Improving a nanobody against a bacterial AHSA1-type domain, one variant at a time

The target is an Activator of Hsp90 ATPase homologue 1/2-like C-terminal domain-containing protein from bacteria, and the binder is a nanobody of 123 residues. Every structure and every ranking described here came from computation; no binding has been tested at the bench. Residues are numbered sequentially along each chain as shown, not by an antibody scheme.

Target sequence: MTGIYHSTFVIERIYDATPVRVFKAFSDEKAKAMWFGGPADVITSGQSFDFRIGGHETQAGLWPDGRKTEFDCLYYDIEPNQRIVYTYEMKINGERMSVSLAAIEIFAEGSKTRLKLTEQGAYFDGPDGAKGREHGTNWLMDKLGASLAAPVPA
Starting nanobody sequence: QVQLVESGGGLVQAGGSLRLSCAASGRTSIISLTAWFRQAPGKEREFVAAVTRRGGANYADSVKGRFTISRDNAKNTVFLQMNSLKPEDTAVYYCAALKLYWAGGNSRPITYWGQGTQVTVSS

This is the structural model for those sequences.
């Protein structure tokens, strides 16, 4: 690898939910668990959830294919029902794969919500990591949308 | 697109050692993770060990401290050093090469498999 690969992507969605409910999908641990994370055959551990400026959110996963993934997020800016800005890193088997900056913006769209996610990343294992990140993030935004139709567990 | 050939299997007494090799050919640049799996008769295939392109390793609990996975990138070869072998380690050992998920770890990889090599540990 001749250097760090940099990329930026933007994802927009219109969700059939209020801005308050969409924000809750990020700010409430139970609501976030409805859409964020790996599939059912991933063993998760080491979770923490501290949704505040300066707070960390962490999650580790053990995949059936031998990947041990680690997500570590630090929140920099939170404006309730309006925006969230955070950094995160991803590791596989203890090896850092990327460091990213993400910004989520939430706008009222009549009775619905327009969400705009802008993410910038530095990738240490080439451009395929960045392509995979954008694809996986689009998938997660669809899962978020699906989760908004269901009540948040108690 | 990727072919994998395992070697180094055989018959060994309990407490002994074997070193398995997995040589990759073809479009090896797409491989991000190489893993060993094993399957005993009548059992499901189970994970043994995995290594990233840059050497990050992970092991099943049942082999930690006894097995070491390593790689020689110049030869596109991954090794499994198996020490302190037990009869329950008897299985066909398969090499698998994984292409990275596009879904950031939320989808399964495209996996290429070798033909397998038999390891038999006698009591």
């Amino acid at each position: 690898m001749t250097g760090i690969y940099h990329s930026t992507f933007v994802i927009e969605r219109i969700y059939d939910a209020t801005p308050v409910r969409v924000f809750k999908a990020f700010s409430d641990e139970k609501a976030k668990a409805m859409w964020f994370g790996g599939p059912a055959d991933v063993i998760t551990s080491g979770q923490s959830f501290d949704f505040r400026i300066g707070g960390h959110e962490t999650q580790a996963g053990l995949w059936p294919d031998g990947r041990k993934t680690e997500f570590d997020c630090l929140y920099y800016d939170i404006e309730p029902n309006q925006r969230i800005v955070y950094t995160y890193e991803m590791k596989i088997n203890g090896e850092r794969m990327s460091v990213s900056l993400a910004a989520i913006e939430i706008f009222a769209e009549g009775s619905k919500t327009r969400l705009k996610l802008t993410e910038q990343g530095a990738y240490f294992d080439g451009p395929d990591g960045a392509k995979g990140r954008e694809h996986g993030t689009n998938w997660l935004m669809d899962k978020l949308g699906a989760s908004l139709a269901a009540p948040v567990p108690a | 697109q990727v072919q994998l050939v395992e070697s180094g299997g055989g018959l060994v007494q309990a407490g002994g050692s074997l070193r398995l090799s997995c040589a990759a050919s073809g479009r090896t640049s797409i491989i991000s993770l190489t893993a060993w799996f094993r399957q005993a008769p009548g059992k499901e295939r189970e994970f043994v060990a995995a290594v990233t392109r840059r050497g990050g390793a992970n092991y099943a609990d049942s082999v930690k401290g006894r097995f070491t996975i390593s790689r020689d990138n110049a030869k596109n070869t991954v090794f499994l050093q198996m020490n302190s072998l037990k009869p329950e380690d008897t299985a066909v050992y398969y090499c698998a090469a994984l292409k990275l998920y596009w879904a950031g770890g939320n989808s399964r990889p495209i996996t290429y498999w070798g033909q397998g090599t038999q390891v038999t540990v006698s009591s």

In the predicted starting complex, the nanobody lay across a groove lined by strands and helices of the target. Its framework residues Phe37 and Phe47 rested against the target's Asp65 and Gly66. In the second binding loop, CDR2, Arg54 formed a salt bridge with the target's Glu95 and hydrogen-bonded to the backbone of Arg96 and Phe124, Thr52 also hydrogen-bonded to Glu95, and the side chain of Asn58 hydrogen-bonded to the backbone of Gly66. The long third loop, CDR3, placed Leu98 on Asp65, Trp102 on Gly132 and Asn106 on Trp139, while Arg108 paired with Asp41. This design was the first current lead. Each variant below was built on the current lead of its moment and compared with it.

The first variant carried one substitution in CDR2, alanine 50 to arginine. For this binder, association with the target was predicted to be disfavored relative to the current lead, so the starting design stayed in place. Alanine 50 had only grazed the target's Gly66 and Asn93. With arginine there, the model gave no trustworthy placement, so no new contacts can be read. A likely reason is size: arginine is far bulkier than alanine, and this spot sits close against the target.

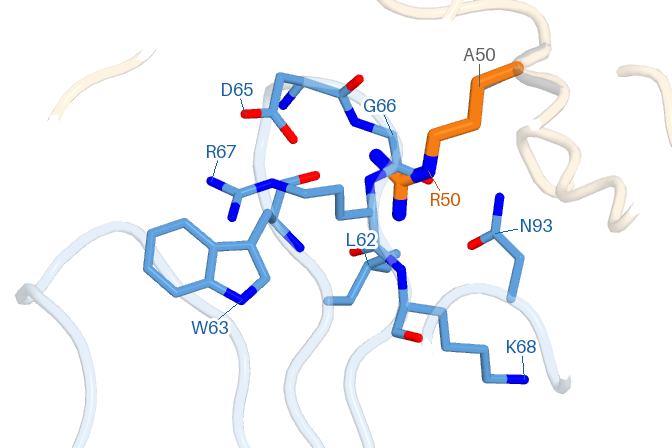
The alanine 50 to arginine substitution laid onto the earlier design's pose, with the old side chain in gray, the new one in orange and target residues including Gly66, Arg67, Lys68 and Asn93 in blue. Only one of the repeated predictions is pictured each time, with dashes for its possible hydrogen bonds; the text goes by what most predictions agree on, which may be fewer bonds.

The second variant combined asparagine 58 to aspartate in CDR2 with leucine 98 to valine and asparagine 106 to lysine in CDR3. Against the current lead it was predicted to underperform, and it was set aside. Before the change, asparagine 58 bonded to the backbone of the target's Gly66 and lay on Asn93, leucine 98 covered Asp65, and asparagine 106 rested on Trp139. None of these contacts could be confirmed afterward, because the predicted pose was unreliable. Two of the substitutions put a charge where a neutral amide had been, which may have hurt, but the three cannot be told apart.

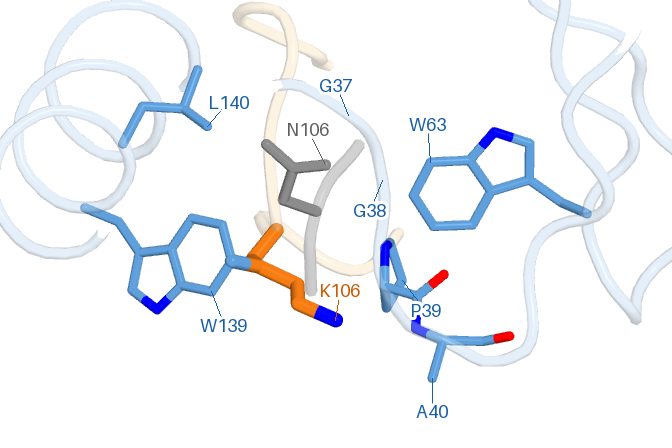
The asparagine 106 to lysine substitution near the target's Gly37, Gly38, Trp63, Trp139 and Leu140.

Next came a single CDR3 substitution, arginine 108 to leucine. Set against the current lead, this variant was predicted to bind better, and it became the new lead. Arginine 108 had formed a salt bridge with the target's Asp41; leucine gave that up and lay against Trp139 instead. A greasy side chain suits an aromatic surface, which probably helped. Elsewhere, Asn58 now touched Lys68, and Trp102 reached Ile92 and formed a backbone-to-backbone hydrogen bond with Gly132.

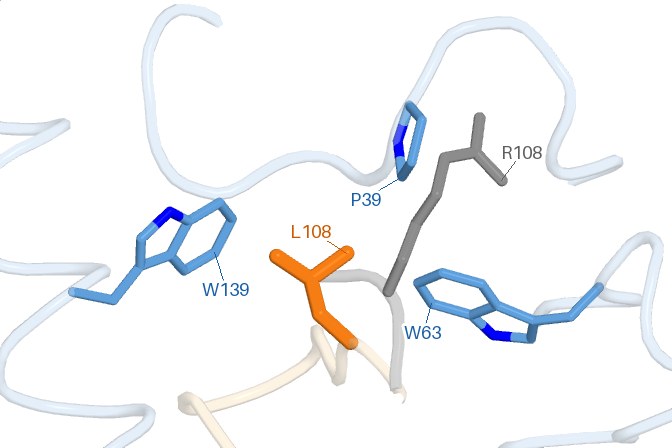
The arginine 108 to leucine substitution beside the target's Pro39, Trp63 and Trp139, with the old binder laid onto the new pose.

Another variant brought together glycine 56 to arginine in CDR2, tyrosine 101 to glutamine and tryptophan 102 to tyrosine in CDR3. For the binder carrying them, association with the target was predicted to be strongly disfavored, and the current lead stood. In that lead, the backbone of glycine 56 hydrogen-bonded to the target's Asn93, tyrosine 101 sat on Gly132 and His135, and tryptophan 102 covered Met90, Ile92, Met97 and Arg133. The variant's pose was too uncertain to show what replaced them. Arginine brings bulk and charge to a place that had held only glycine, a plausible source of trouble, though the blame cannot be divided among the three.

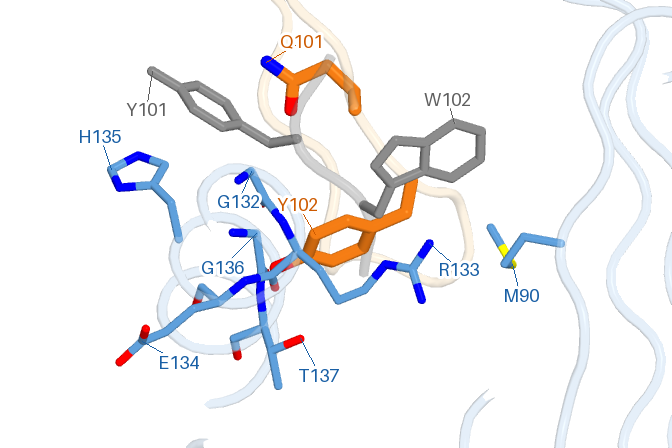
The tryptophan 102 to tyrosine and tyrosine 101 to glutamine substitutions laid onto the earlier design's pose, near the target's Met90, Gly132, Arg133 and His135.

The same two CDR3 positions were then changed differently: tyrosine 101 to aspartate and tryptophan 102 to methionine. This variant was predicted to fall short of the current lead and was not carried forward. Aspartate 101 still touched the target's Gly132 but lost His135. Methionine 102 kept Ile92 and gained a backbone hydrogen bond to Arg133, yet gave up its contacts with Met90 and Met97 and the backbone bond with Gly132. Both new side chains are smaller than the aromatic ones they replaced, so the poorer result may reflect the thinner coverage.

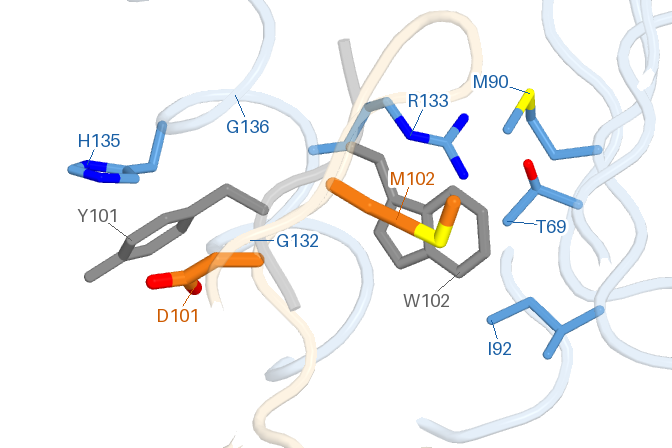
The tryptophan 102 to methionine and tyrosine 101 to aspartate substitutions near the target's Met90, Ile92, Gly132, Arg133 and His135.

A single CDR2 substitution followed, alanine 57 to threonine. Set against the current lead, the variant was predicted to bind less well, and the lead was kept. Residue 57 only brushed the target's Asn93, both before and after. The visible difference was next door, where the backbone hydrogen bond from Gly56 to Asn93 disappeared. Losing that bond may account for the drop.

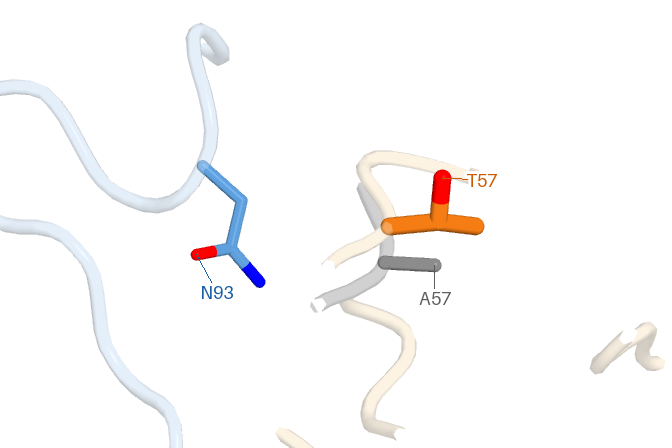
The alanine 57 to threonine substitution beside the target's Asn93.

The following variant paired glycine 105 to proline with asparagine 106 to glutamine, neighbors in CDR3. For this binder, association with the target was predicted to be on par with the current lead, which therefore stayed. Glycine 105 had made only glancing contact; proline settled firmly against the target's Phe36, Gln59 and Phe71. Asparagine 106 had bonded to the backbone of Gly37, and glutamine lost that bond while touching Gly38 and Trp63. Binder Ala103 also met Trp139. The added packing and the lost hydrogen bond may have roughly cancelled.

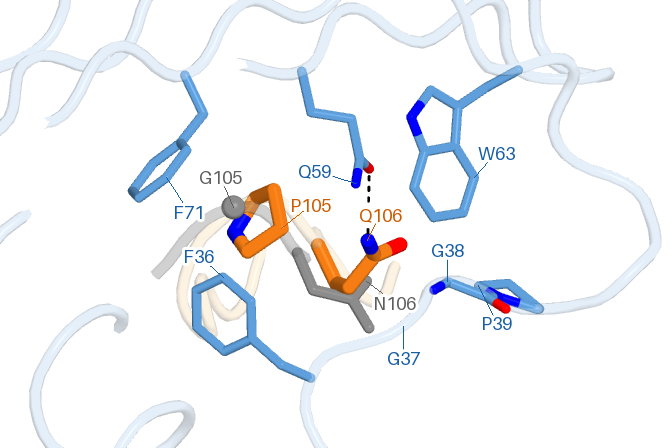
The asparagine 106 to glutamine and glycine 105 to proline substitutions near the target's Phe36, Gly37, Gly38, Gln59 and Phe71.

A triple variant then joined tyrosine 101 to aspartate, tryptophan 102 to methionine and asparagine 106 to glutamine. It was predicted to outperform the current lead and took its place. Aspartate 101 touched the target's Gly132 and hydrogen-bonded to His135. Methionine 102 lay on Thr69 and Ile92, with its backbone bonded to Arg133. Glutamine 106 kept the hydrogen bond to the backbone of Gly37 and added contact with Trp139 and Leu140. The first two substitutions had already been tried as a pair on this same lead and had fallen short, so glutamine made the difference in their company, perhaps because it keeps the amide of asparagine on a longer side chain.

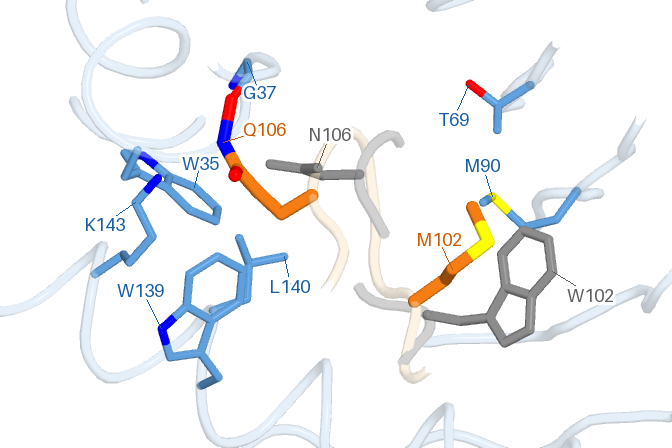
The asparagine 106 to glutamine and tryptophan 102 to methionine substitutions near the target's Gly37, Thr69, Met90, Trp139 and Leu140.

On this new lead, aspartate 101 was changed to asparagine. The variant, set against the current lead, was predicted to be inferior and was dropped. Asparagine still touched the target's Gly132 and His135, but the hydrogen bond to His135 was gone, as was a backbone-to-backbone bond between binder Gly105 and Phe36. The lost hydrogen bonds are a reasonable explanation for the decline.

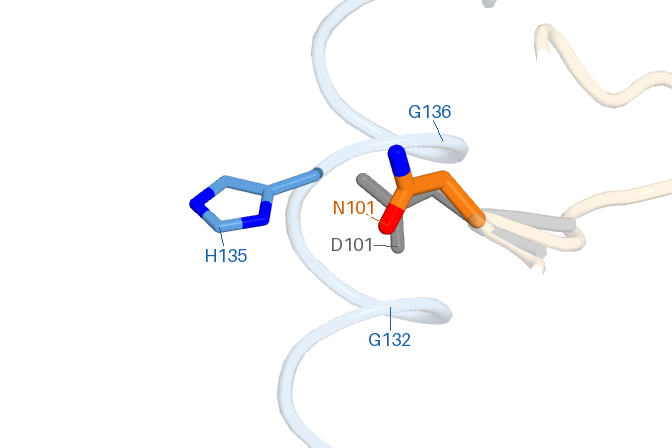
The aspartate 101 to asparagine substitution near the target's Gly132, His135 and Gly136.

Near the end of CDR3, threonine 111 was replaced by valine. For the binder carrying this substitution, association with the target was predicted to be far weaker than for the current lead, which remained. Neither side chain had steady contact with the target. The losses were elsewhere in the loop: Gly105's backbone bond with Phe36, Gln106's bond to the backbone of Gly37, and Ser107's contact with Trp63. Valine lacks threonine's hydroxyl, which may matter within the nanobody itself, but the contacts do not show why.

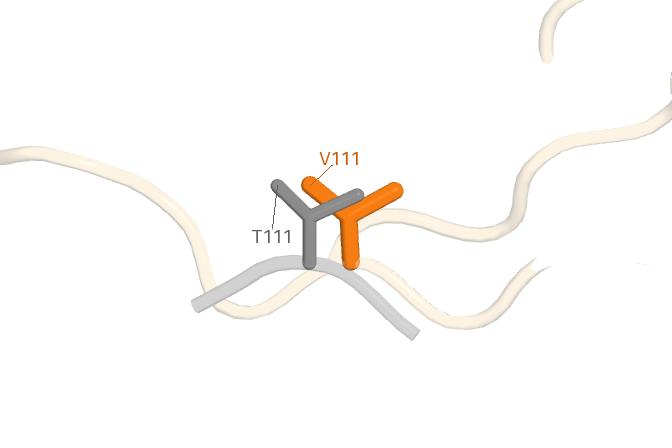
The threonine 111 to valine substitution, with no target residue close enough to be drawn.

Three substitutions came next as a set: glycine 55 to threonine and alanine 57 to threonine in CDR2, and proline 109 to alanine in CDR3. Against the current lead, this variant was predicted to do better, and all three were carried forward. The backbone of threonine 55 now hydrogen-bonded to the target's Glu95, which glycine had merely grazed. Residues 57 and 109 kept their slight contacts with Asn93 and Arg67. Gly56 lost its backbone bond to Asn93, while Met102 gained contact with Met90. The new bond to Glu95 may have helped, but no variant separates the three. Threonine 57 alone had been unfavorable on an earlier lead.

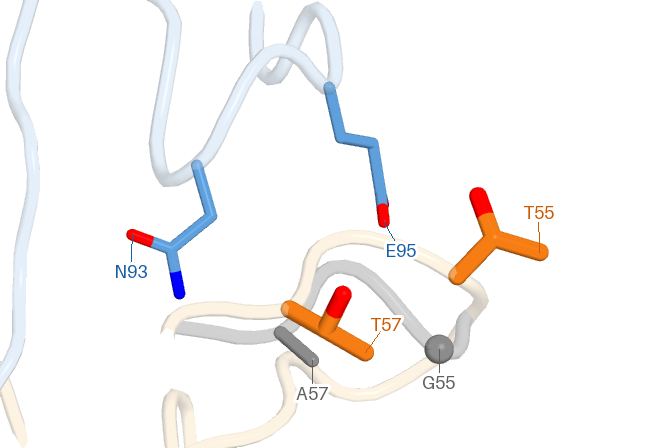
The glycine 55 to threonine and alanine 57 to threonine substitutions beside the target's Asn93 and Glu95.

Glycine 105 to proline was then tried again, this time by itself, with glutamine 106 already in place. The variant was set against the current lead and its predicted binding was superior, so proline was kept. Glycine 105 had made backbone-to-backbone hydrogen bonds with the target's Phe36 and Gly38; proline exchanged them for contact with Phe36 and Gln59. Gln106 gained a hydrogen bond to the backbone of Phe36 and touched Phe36 and Gly38, though some contacts with Thr69, Thr137 and Leu140 were lost around the loop. Proline's nonpolar ring probably suits the aromatic Phe36 better than bare glycine does.

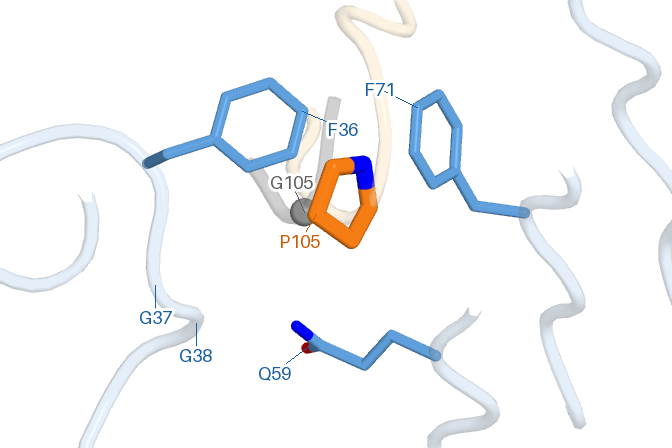
The glycine 105 to proline substitution near the target's Phe36, Gly37, Gly38, Gln59 and Phe71.

Position 101 was revisited with aspartate to serine. For this binder, association with the target was predicted to be on par with the current lead, and aspartate was retained. In this lead, aspartate 101 touched only the target's Gly132; serine touched Gly132 and His135. Ala103, Gln106 and Ser107 gained contacts with Thr137, Leu140 and Trp63, while Arg54 lost its bond to the backbone of Arg96 and Gln106 lost two backbone bonds. Gains and losses seem to have balanced. Since serine is uncharged, a negative charge does not look essential here.

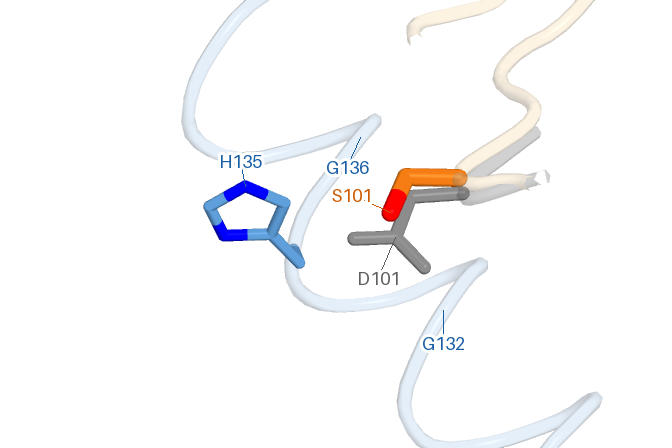
The aspartate 101 to serine substitution near the target's Gly132, His135 and Gly136.

In the first loop, CDR1, leucine 33 was changed to tryptophan. The variant was predicted to underperform the current lead by a wide margin, and leucine stayed. Leucine 33 had rested on the target's Arg67. With tryptophan, the prediction offered no dependable pose to compare. The much larger ring system probably did not fit in the space leucine had filled.

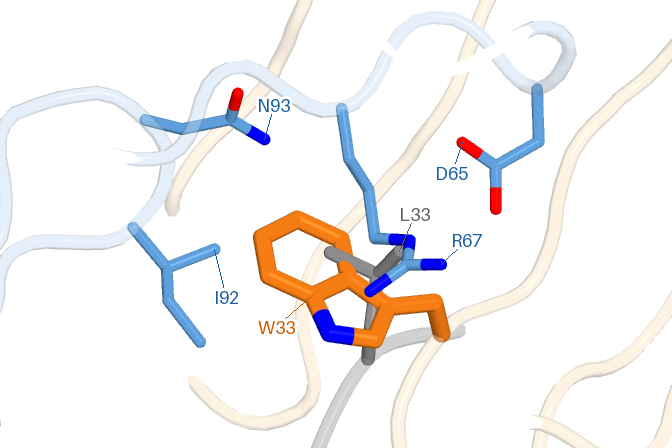
The leucine 33 to tryptophan substitution near the target's Asp65, Arg67, Ile92 and Asn93.

Another triple variant carried arginine 53 to tyrosine and arginine 54 to alanine in CDR2, with leucine 108 to isoleucine in CDR3. Set against the current lead, it was predicted to be far inferior and was discarded. Arginine 53 had only skimmed the target's Asp125, and leucine 108 had lain on Trp139. Arginine 54 had done much more, with its salt bridge to Glu95 and its bonds to the backbone of Arg96 and Phe124. Alanine can make none of those side-chain bonds, so its loss is the likeliest cause, but the set was not taken apart and the new pose was unreliable.

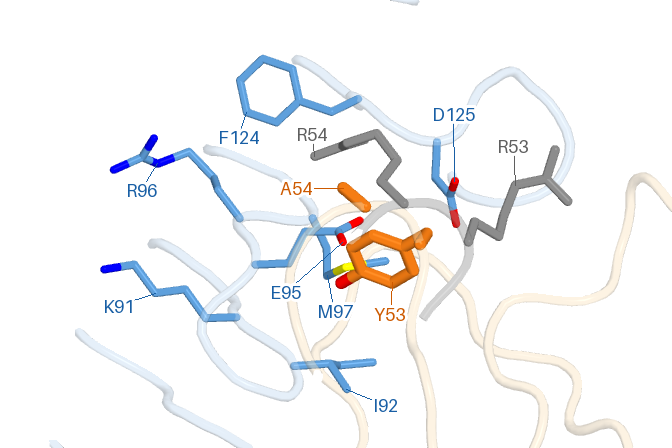
The arginine 54 to alanine and arginine 53 to tyrosine substitutions laid onto the earlier design's pose, near the target's Glu95, Arg96, Phe124 and Asp125.

The next variant made two changes in CDR3, serine 107 to glycine and isoleucine 110 to threonine. For the binder carrying them, association with the target was predicted to be favored over the current lead, and both were adopted. Serine 107 had hydrogen-bonded to the target's Arg67; glycine gave that up and only grazed Trp139. Residue 110 had no steady contact in either form. Thr52 gained contact with Glu95, Met102 with Arg67 and Ala103 with Thr137, while Met102 left Ile92. Glycine's flexibility might have let the loop settle, but the direct contacts do not explain the gain, and the two substitutions were not separated.

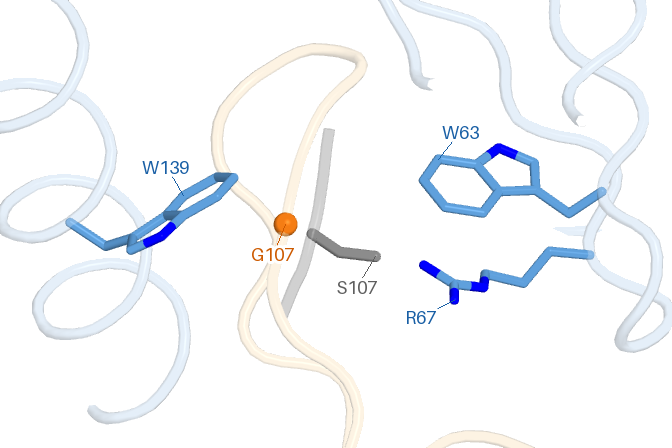
The serine 107 to glycine substitution near the target's Trp63, Arg67 and Trp139.

That variant was the best design of the series, and its predicted advantage over the starting nanobody was large.

Final nanobody sequence: QVQLVESGGGLVQAGGSLRLSCAASGRTSIISLTAWFRQAPGKEREFVAAVTRRTGTNYADSVKGRFTISRDNAKNTVFLQMNSLKPEDTAVYYCAALKLDMAGPQGLATTYWGQGTQVTVSS

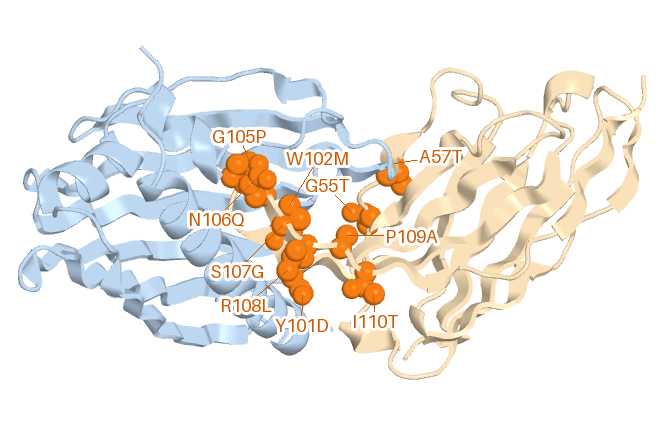
The whole final complex, with the target in pale blue, the binder in pale orange and the side chains that differ from the start shown as orange spheres.

Taken together, the predictions favor a binder that holds this target from two sides. On the CDR2 side, the anchor is the target's Glu95. Arginine at 54 meets it with a charge and also reaches nearby backbone, and the only variant without it fared far worse, though in mixed company. Threonine at 55 adds a backbone bond to Glu95, and asparagine at 58 bonds to the backbone of Gly66. Alanine at 50 and leucine at 33 sit in tight places, where arginine and tryptophan, respectively, were each disfavored on their own.

On the CDR3 side, the target offers Phe36, Trp139 and exposed backbone around Gly37. The predictions favor leucine at 108 against Trp139, a long neutral amide, glutamine, at 106, and proline at 105 against Phe36. Proline showed its benefit once glutamine and the neighboring changes were in place. Methionine at 102 likewise worked alongside glutamine 106 and not before it. At 101, aspartate and serine came out level, while asparagine was worse, so small and polar is not a sufficient rule.

What to avoid, as far as these predictions go, is bulk in the tight places at 33 and 50, and the loss of arginine 54. Threonine 111 also deserves to be left alone: it does not touch the target, yet changing it to valine was costly. The broader lesson is that a substitution's value depends on its neighbors, so one that fails early may merit another try after the surrounding loop has changed.